Biochemist: The target is YheE, a protein from Bacillaceae, possibly just one domain of it. The site combines a helical stretch with nearby strands and loops, and the binder is a nanobody.

Target sequence: MITHFQQKEIDRSIPDGKWSISFFHNKKRCTGYYHKNGDITWVNAPEDHEEDIKAIVHDLMLYHVYEDHDPNH

Starting nanobody: QVQLVESGGGLVQAGGSLRLSCAASGRTSSIRSMGWFRQAQGKEREFVATILSYTGITYYTNSVKGRFTISRDDATNTVYLQMNSLKPEDTAIYYCAADTSFVLTPPSDESKYDYWGQGTQVTVSS

A model of the two together, with the target as the first chain:
């Protein structure tokens, strides 16, 4: 499980989009870059459960990137 | 690798309700999201609703908000679309769709979804 997920778009001029990401897993801060194609470049990688963490991070990225433009359900 | 089978379509009077089901089989652990699209005769297929597999976050097109509810049963890999307060303009073939990629594509974009069901007809009479 992850907590305190944060994301920020880094460079608006890059055609493929790139976001910095930060969160906690097992009380350790994890950081990296999420790419539009779904790749993650880790700076501080999670110690375990990377596949499950990537799935959660992907869902959270969709929520922040797309739902913010249309918040009504 | 993933097969989707819709059920629950039919004929209903305006104001009525239907529940659609979509059962997924095959490599279901690879499914990132599942959703519903619909196509009325003579029109382009349009987004209805989607649910994300891990978080359960949902997205709806504006015309169905408050009337339709998407939900998922993880034990059976089945997604449901509860359709209430149906209108004649909801008449369409409803397709189940599944996404298996990590690419950041809008949930409403058809190109996000790799696998599609055969469709089930919903007809709402006035």
């Amino acid at each position: 499980m992850i907590t305190h997920f944060q994301q920020k778009e880094i460079d608006r001029s890059i055609p493929d989009g790139k976001w910095s990401i930060s969160f906690f897993h097992n009380k350790k801060r994890c950081t990296g870059y999420y790419h539009k194609n779904g790749d993650i470049t880790w700076v501080n990688a999670p110690e375990d459960h990377e596949e499950d963490i990537k799935a959660i991070v992907h869902d959270l990225m969709l929520y922040h990137v797309y739902e913010d433009h249309d918040p009504n359900h | 690798q993933v097969q989707l089978v819709e059920s629950g379509g039919g004929l209903v009077q305006a104001g009525g309700s239907l529940r659609l089901s979509c059962a997924a089989s095959g490599r279901t652990s690879s499914i990132r999201s599942m959703g519903w699209f619909r196509q009325a005769q003579g029109k382009e297929r349009e987004f209805v609703a989607t649910i994300l597999s891990y978080t359960g976050i949902t997205y709806y097109t504006n015309s169905v908000k408050g009337r339709f509810t998407i939900s998922r049963d993880d034990a059976t890999n089945t997604v449901y679309l509860q359709m209430n307060s149906l209108k004649p303009e909801d008449t369409a073939i409803y397709y189940c769709a599944a996404d298996t990629s990590f690419v950041l594509t809008p949930p409403s974009d058809e190109s996000k979804y790799d696998y599609w069901g055969q469709g089930t007809q919903v007809t709402v009479s006035s």

Structural biologist: Numbering runs sequentially along each chain, not by an antibody scheme. All structures and binding effects here are computed, not measured. Each variant is compared with the baseline, the best design so far.

Biochemist: What does P107E do, in CDR3?

Structural biologist: The modelled interaction gets weaker. The binder's Pro107 rests against target Tyr66, whereas glutamate cannot be placed reliably, so the structural cause is uncertain.

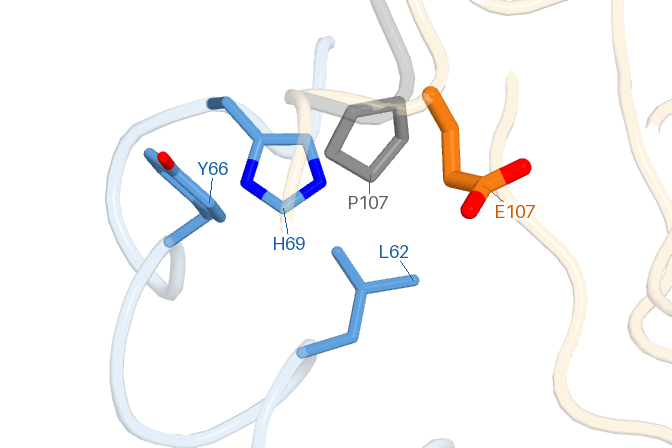
P107E near Leu62, Tyr66 and His69, with the old side chain gray, the new one orange and target residues blue. In every panel, a dashed line is a polar contact in that particular model; the text goes by what most predictions agree on, which may be fewer bonds.

Biochemist: And Y54I in CDR2 with P106R in CDR3?

Structural biologist: This variant is predicted to bind more tightly and becomes the baseline. Ile54 keeps tyrosine's contacts with target Ala55 and Ile56 and its backbone hydrogen bond to Asp59, and also packs against that aspartate. Arg106 still touches target Tyr66 and adds a salt bridge to Asp68. Either mutation could contribute.

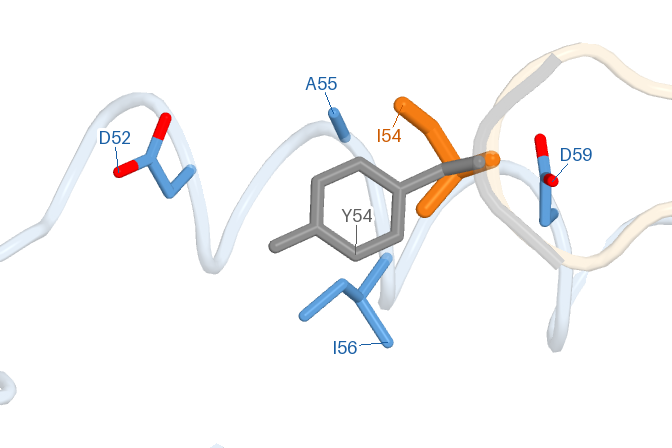
Y54I beside target Ala55, Ile56 and Asp59.

Biochemist: What about F102Y with P107V, both in CDR3?

Structural biologist: The modelled interface deteriorates. Tyr102 reproduces phenylalanine's packing against target Gly38, Lys54, Ala55 and His58, but Val107 loses Tyr66. The binder's Tyr59 also gives up hydrogen bonds to the target backbone at Leu62 and Tyr63.

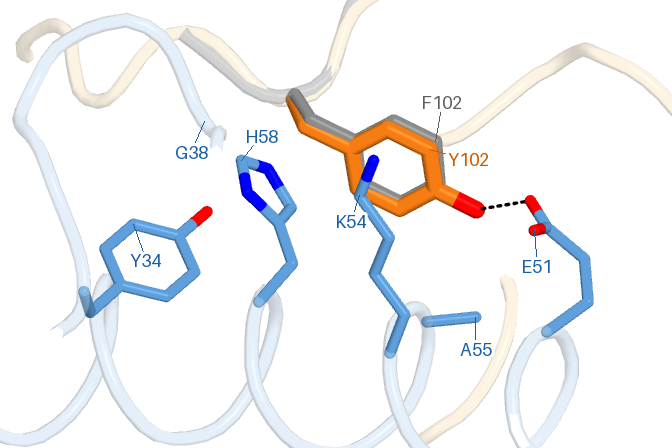
F102Y among target Tyr34, Gly38, Lys54, Ala55 and His58.

Biochemist: And P107V alone?

Structural biologist: Predicted binding is much weaker. Valine finds no lasting partner, the binder's Tyr59 loses the same bonds, and its Ile54 no longer packs against target Asp59. Proline restricts the backbone, so I infer that it shapes CDR3 in a way that helps seat CDR2 too.

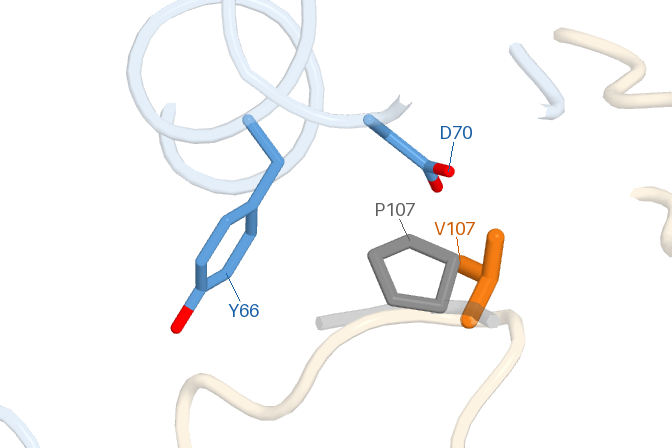
P107V near target Tyr66 and Asp70.

Biochemist: What happens with L52A in CDR2 and V103A in CDR3?

Structural biologist: The modelled interaction gets weaker. Leu52 lies against target Asp59 and Leu62, while the shorter alanine only grazes Asp59. Ala103 retains valine's contact with target Asn37. The binder's Arg32 gains a salt bridge to Asp59, but Ile54 loses its hold there. This variant cannot separate the two mutations.

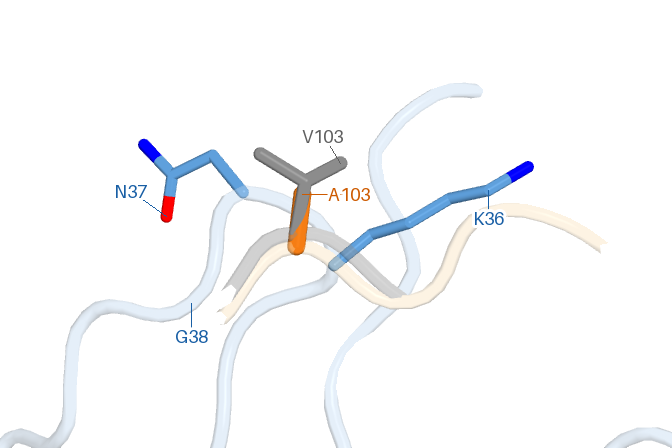
V103A beside target Lys36, Asn37 and Gly38.

Biochemist: How does I57P fare in CDR2?

Structural biologist: The modelled interface improves, and Pro57 joins the baseline. Like isoleucine, it packs against target Tyr63. Meanwhile the binder's Tyr59 switches a hydrogen bond from the backbone of target Tyr63 to that of Tyr66. Proline may stiffen the loop in a suitable shape.

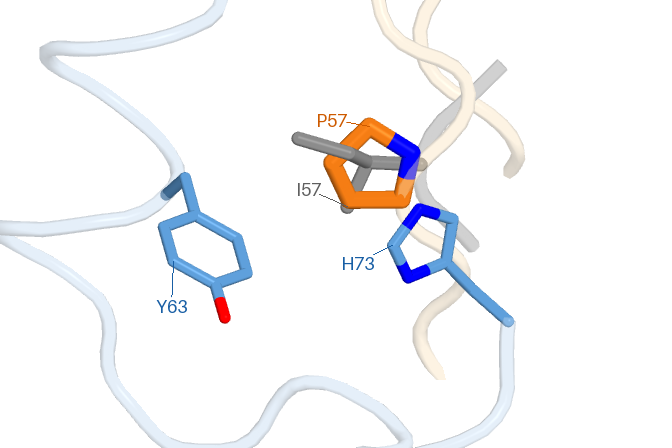
I57P with target Tyr63 and His73.

Biochemist: And next door, T58S?

Structural biologist: It is predicted to bind more weakly. Serine keeps threonine's backbone pairing with target Asp70 and its contact with His73, so local contacts don't explain the result. The binder's Ile54 loses packing against target Asp59, perhaps because the loop is looser without threonine's branch.

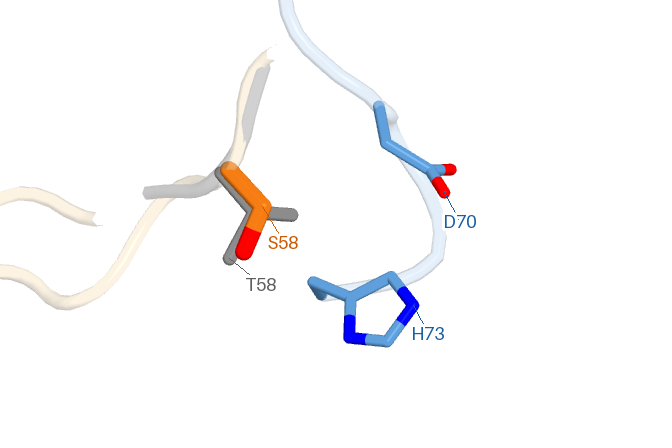
T58S with target Asp70 and His73.

Biochemist: What does P107V do with Pro57 present?

Structural biologist: The modelled interaction gets much weaker. Valine leaves target Tyr66 and merely brushes Glu67. The binder's Arg32 loses target His58, and Ile54 loses its packing and hydrogen bond with Asp59.

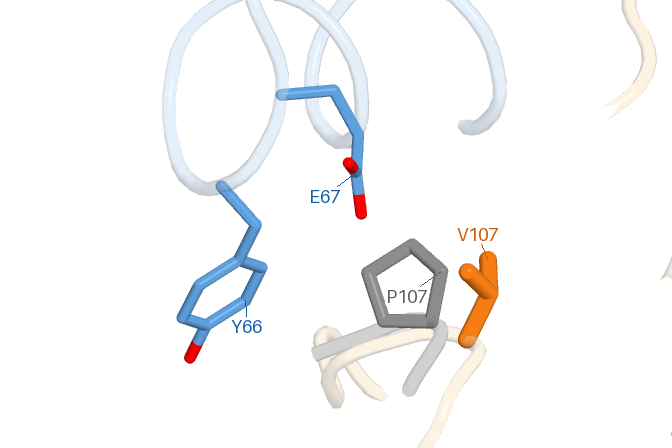
P107V near target Tyr66 and Glu67.

Biochemist: And F102Y with P107V on this baseline?

Structural biologist: The modelled interface deteriorates sharply. Tyr102 preserves the old contacts, but Val107 has no stable partner, and the binder's Arg32 and Ile54 suffer the same losses. A new contact from binder Thr55 to target Ile56 apparently cannot compensate.

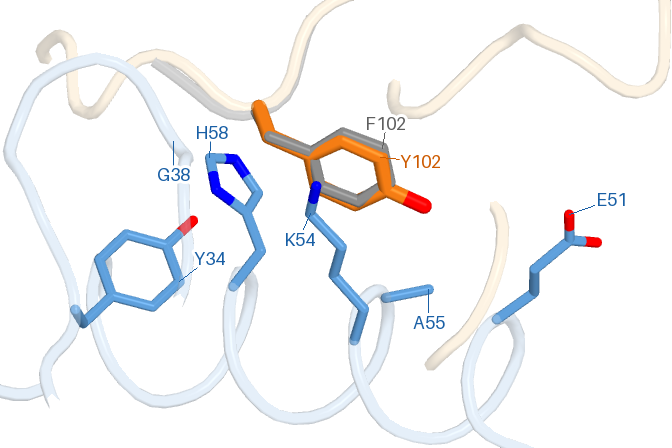
F102Y near target Tyr34, Gly38, Lys54 and His58.

Biochemist: What about F102Y by itself?

Structural biologist: Predicted binding is essentially unchanged, so Phe102 stays. Both rings pack alike, and both residues bond through their backbone to target Tyr34 and His58. The added hydroxyl finds no partner. That points to Val107 as the problem in the pair.

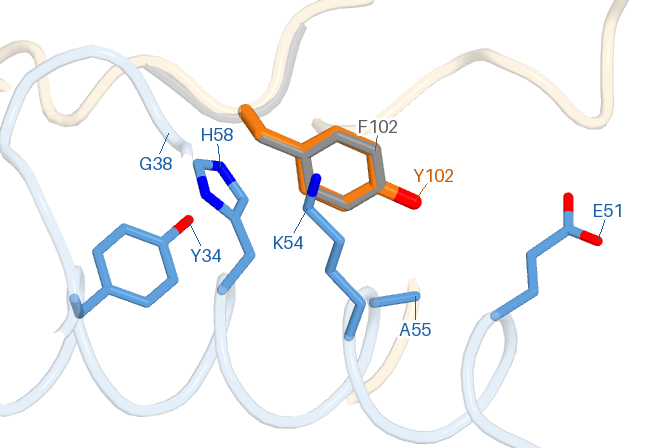
F102Y with target Tyr34, Lys54, Ala55 and His58.

Biochemist: And V103A by itself?

Structural biologist: The modelled interaction gets stronger, and Ala103 enters the baseline. It still touches target Asn37 and adds a backbone hydrogen bond to His58. The binder's Arg106 gains one to target Tyr66, although Leu104 loses one to Lys36. A smaller side chain may let the loop settle better. It also suggests that L52A was the costly mutation when they were combined.

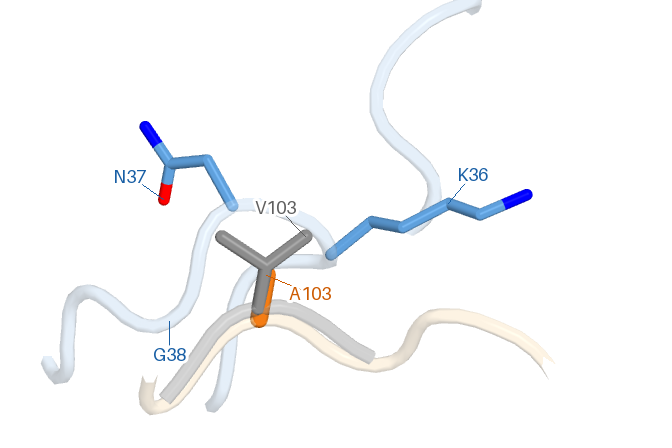
V103A next to target Lys36, Asn37 and Gly38.

Biochemist: How does P107V behave alongside Ala103?

Structural biologist: That variant is predicted to bind far more weakly. The contact with target Tyr66 disappears, and again the binder's Arg32 and Ile54 lose contacts with target His58 and Asp59. Valine is nonpolar too, so hydrophobicity alone seems insufficient here.

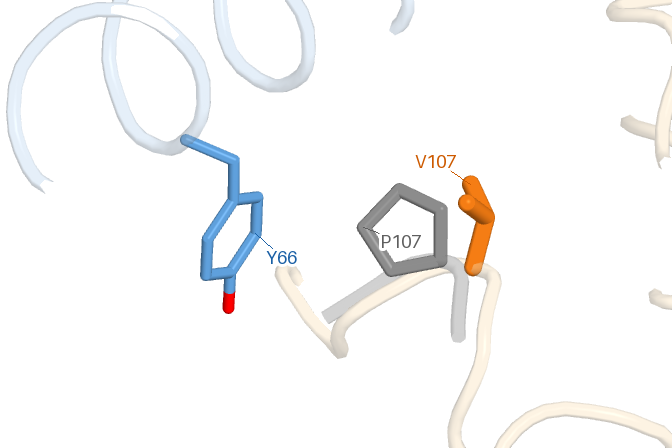
P107V with target Tyr66.

Biochemist: And F102Y plus P107V in that setting?

Structural biologist: The modelled interaction weakens greatly. Tyr102 sits as phenylalanine does, while Val107 loses target Tyr66. The binder's Ile54 also parts from target Ile56 and loses its hydrogen bond to Asp59.

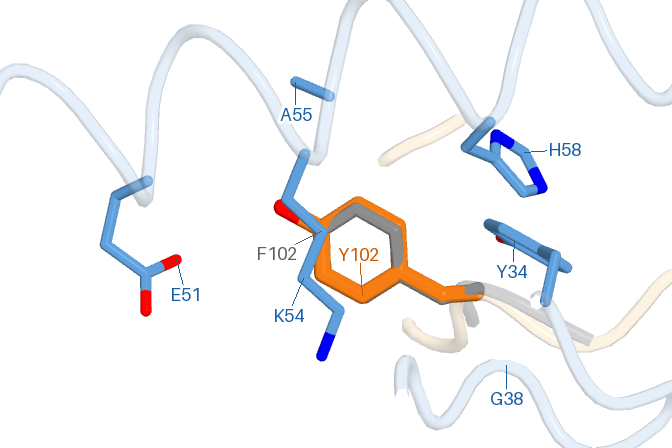
F102Y beside target Tyr34, Gly38, Ala55 and His58.

Biochemist: What does I54Y do?

Structural biologist: The modelled interface deteriorates markedly. Tyrosine still reaches target Ala55 and Ile56 and keeps the backbone bond to Asp59, but lacks isoleucine's packing there. The binder's Tyr59 loses target Tyr66, and Phe102 loses Ala55. This isolates the value of Ile54, whose compact branched shape probably suits the helix better than a ring.

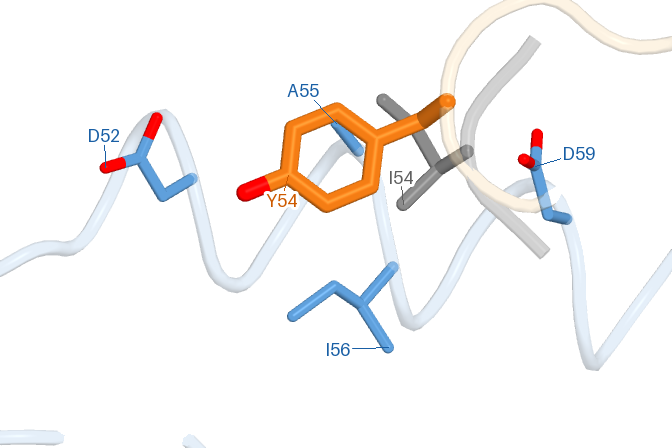
I54Y against target Ala55, Ile56 and Asp59.

Biochemist: What about G56D, in CDR2?

Structural biologist: Predicted binding gets weaker. The backbone of Gly56 hydrogen bonds to target His73, whereas aspartate makes no consistent contact. The binder's Tyr59 and Ala103 also lose hydrogen bonds. The loop may need glycine's backbone freedom, or an added negative charge may be unwelcome near this acidic surface.

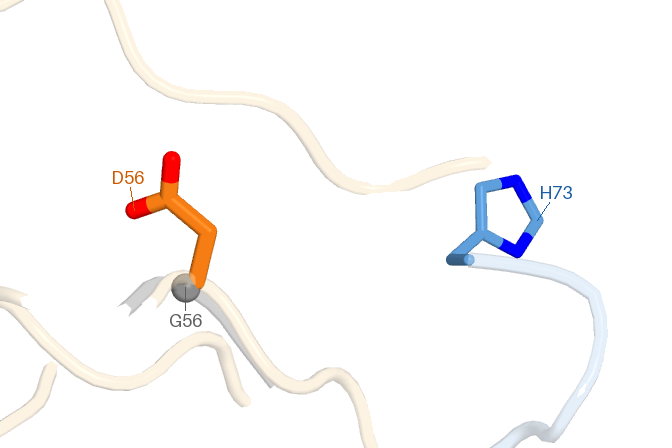
G56D near target His73.

Biochemist: And L104F, in CDR3?

Structural biologist: It is predicted to bind much more weakly. Leu104 nestles among target Trp19, Tyr34, Lys36, Met61 and Leu62, with its backbone bonded to Lys36 and Tyr66. Phenylalanine keeps that packing and extends it to target Val65 and Tyr66, but loses those bonds, and the binder's Tyr59 loses its own. The ring probably props the backbone out of position.

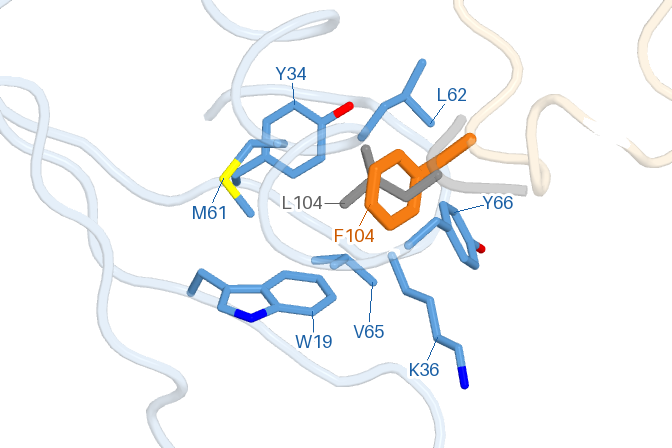
L104F among target Trp19, Tyr34, Lys36, Met61, Leu62, Val65 and Tyr66.

Biochemist: What happens with L52A and I54Y together?

Structural biologist: The modelled interaction gets far weaker. Ala52 no longer reaches target Leu62, and Tyr54 doesn't pack against Asp59. The binder's Pro57 and Tyr59 pick up contacts, but its Thr58 loses backbone pairing with target Asp70. I54Y is already costly alone, so alanine's share is unclear.

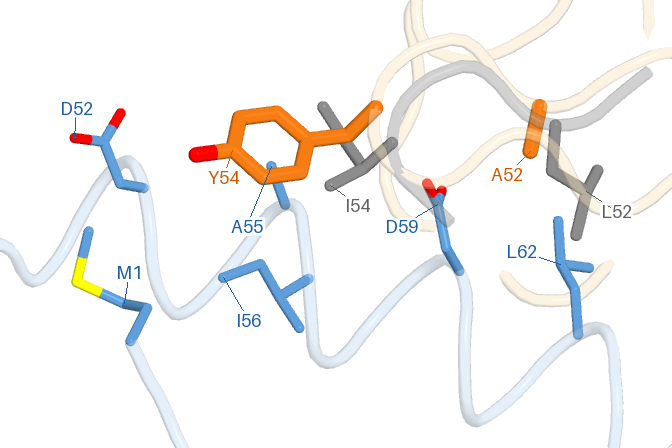
I54Y and L52A with target Ala55, Ile56, Asp59 and Leu62.

Biochemist: And F102Y alone, with Ala103 beside it?

Structural biologist: The modelled interface is about as good as before, and the baseline stands. Either residue keeps the same packing and the backbone bond to target Tyr34.

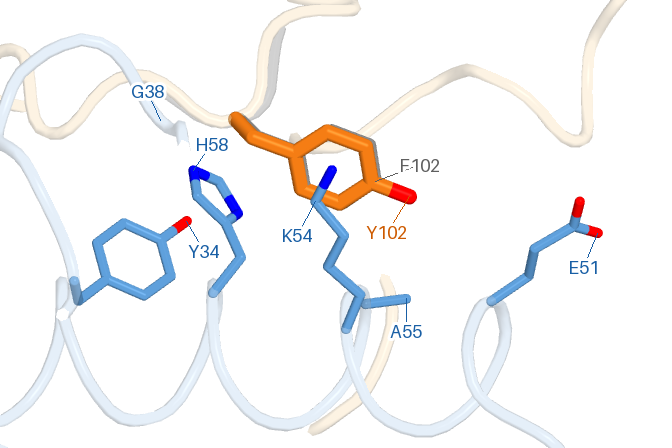
F102Y amid target Tyr34, Gly38, Lys54, Ala55 and His58.

Biochemist: What about L52A with F102Y?

Structural biologist: This pair is predicted to bind far more weakly. Tyr102 keeps its contacts, but Ala52 loses target Leu62, and the binder's Thr58 and Tyr59 lose contacts with target Asp68, His69 and Asp70. Since F102Y alone is neutral, the shortened side chain at 52 is the likely cause.

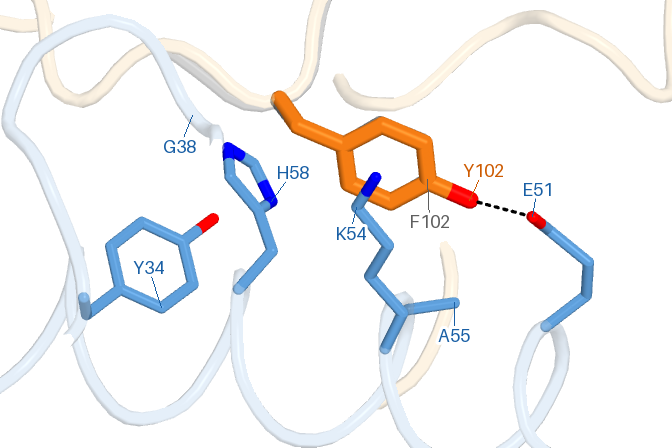
F102Y facing target Gly38, Lys54, Ala55 and His58.

Biochemist: Which design is best overall?

Structural biologist: The one carrying Y54I, I57P, V103A and P106R. It is predicted to bind far more tightly than the start, with a confidently modelled interface.

Final nanobody: QVQLVESGGGLVQAGGSLRLSCAASGRTSSIRSMGWFRQAQGKEREFVATILSITGPTYYTNSVKGRFTISRDDATNTVYLQMNSLKPEDTAIYYCAADTSFALTRPSDESKYDYWGQGTQVTVSS

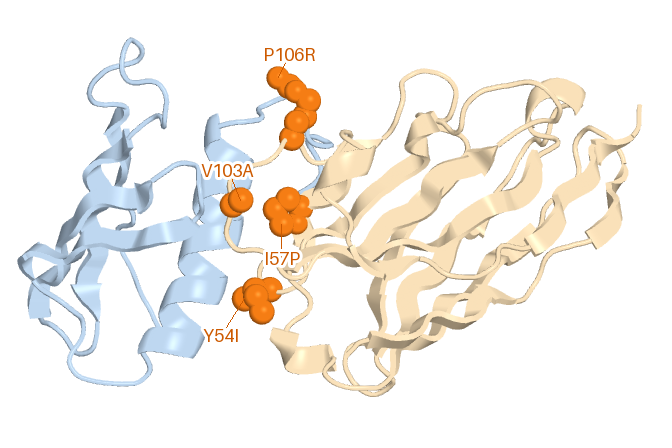
The final complex, with the target pale blue, the binder pale orange and side chains that differ from the start as orange spheres.

Biochemist: So what does this target want from a binder?

Structural biologist: In CDR2, the predictions favor aliphatic packing against the target helix, with leucine at 52 reaching Leu62 and isoleucine at 54 meeting Ala55, Ile56 and Asp59. They favor glycine at 56, proline at 57 and threonine at 58, with the binder's Thr55 bonding to target Asp59 and its Tyr59 to the target backbone.

In CDR3, they favor phenylalanine or tyrosine at 102, a small alanine at 103, leucine at 104 in the largely hydrophobic pocket, and proline at 107 against target Tyr66. Arginine at 106 complements target Asp68, though its contribution is never isolated. They disfavor trimming 52 or 58, aromatic rings at 54 or 104, aspartate at 56, and valine or glutamate at 107.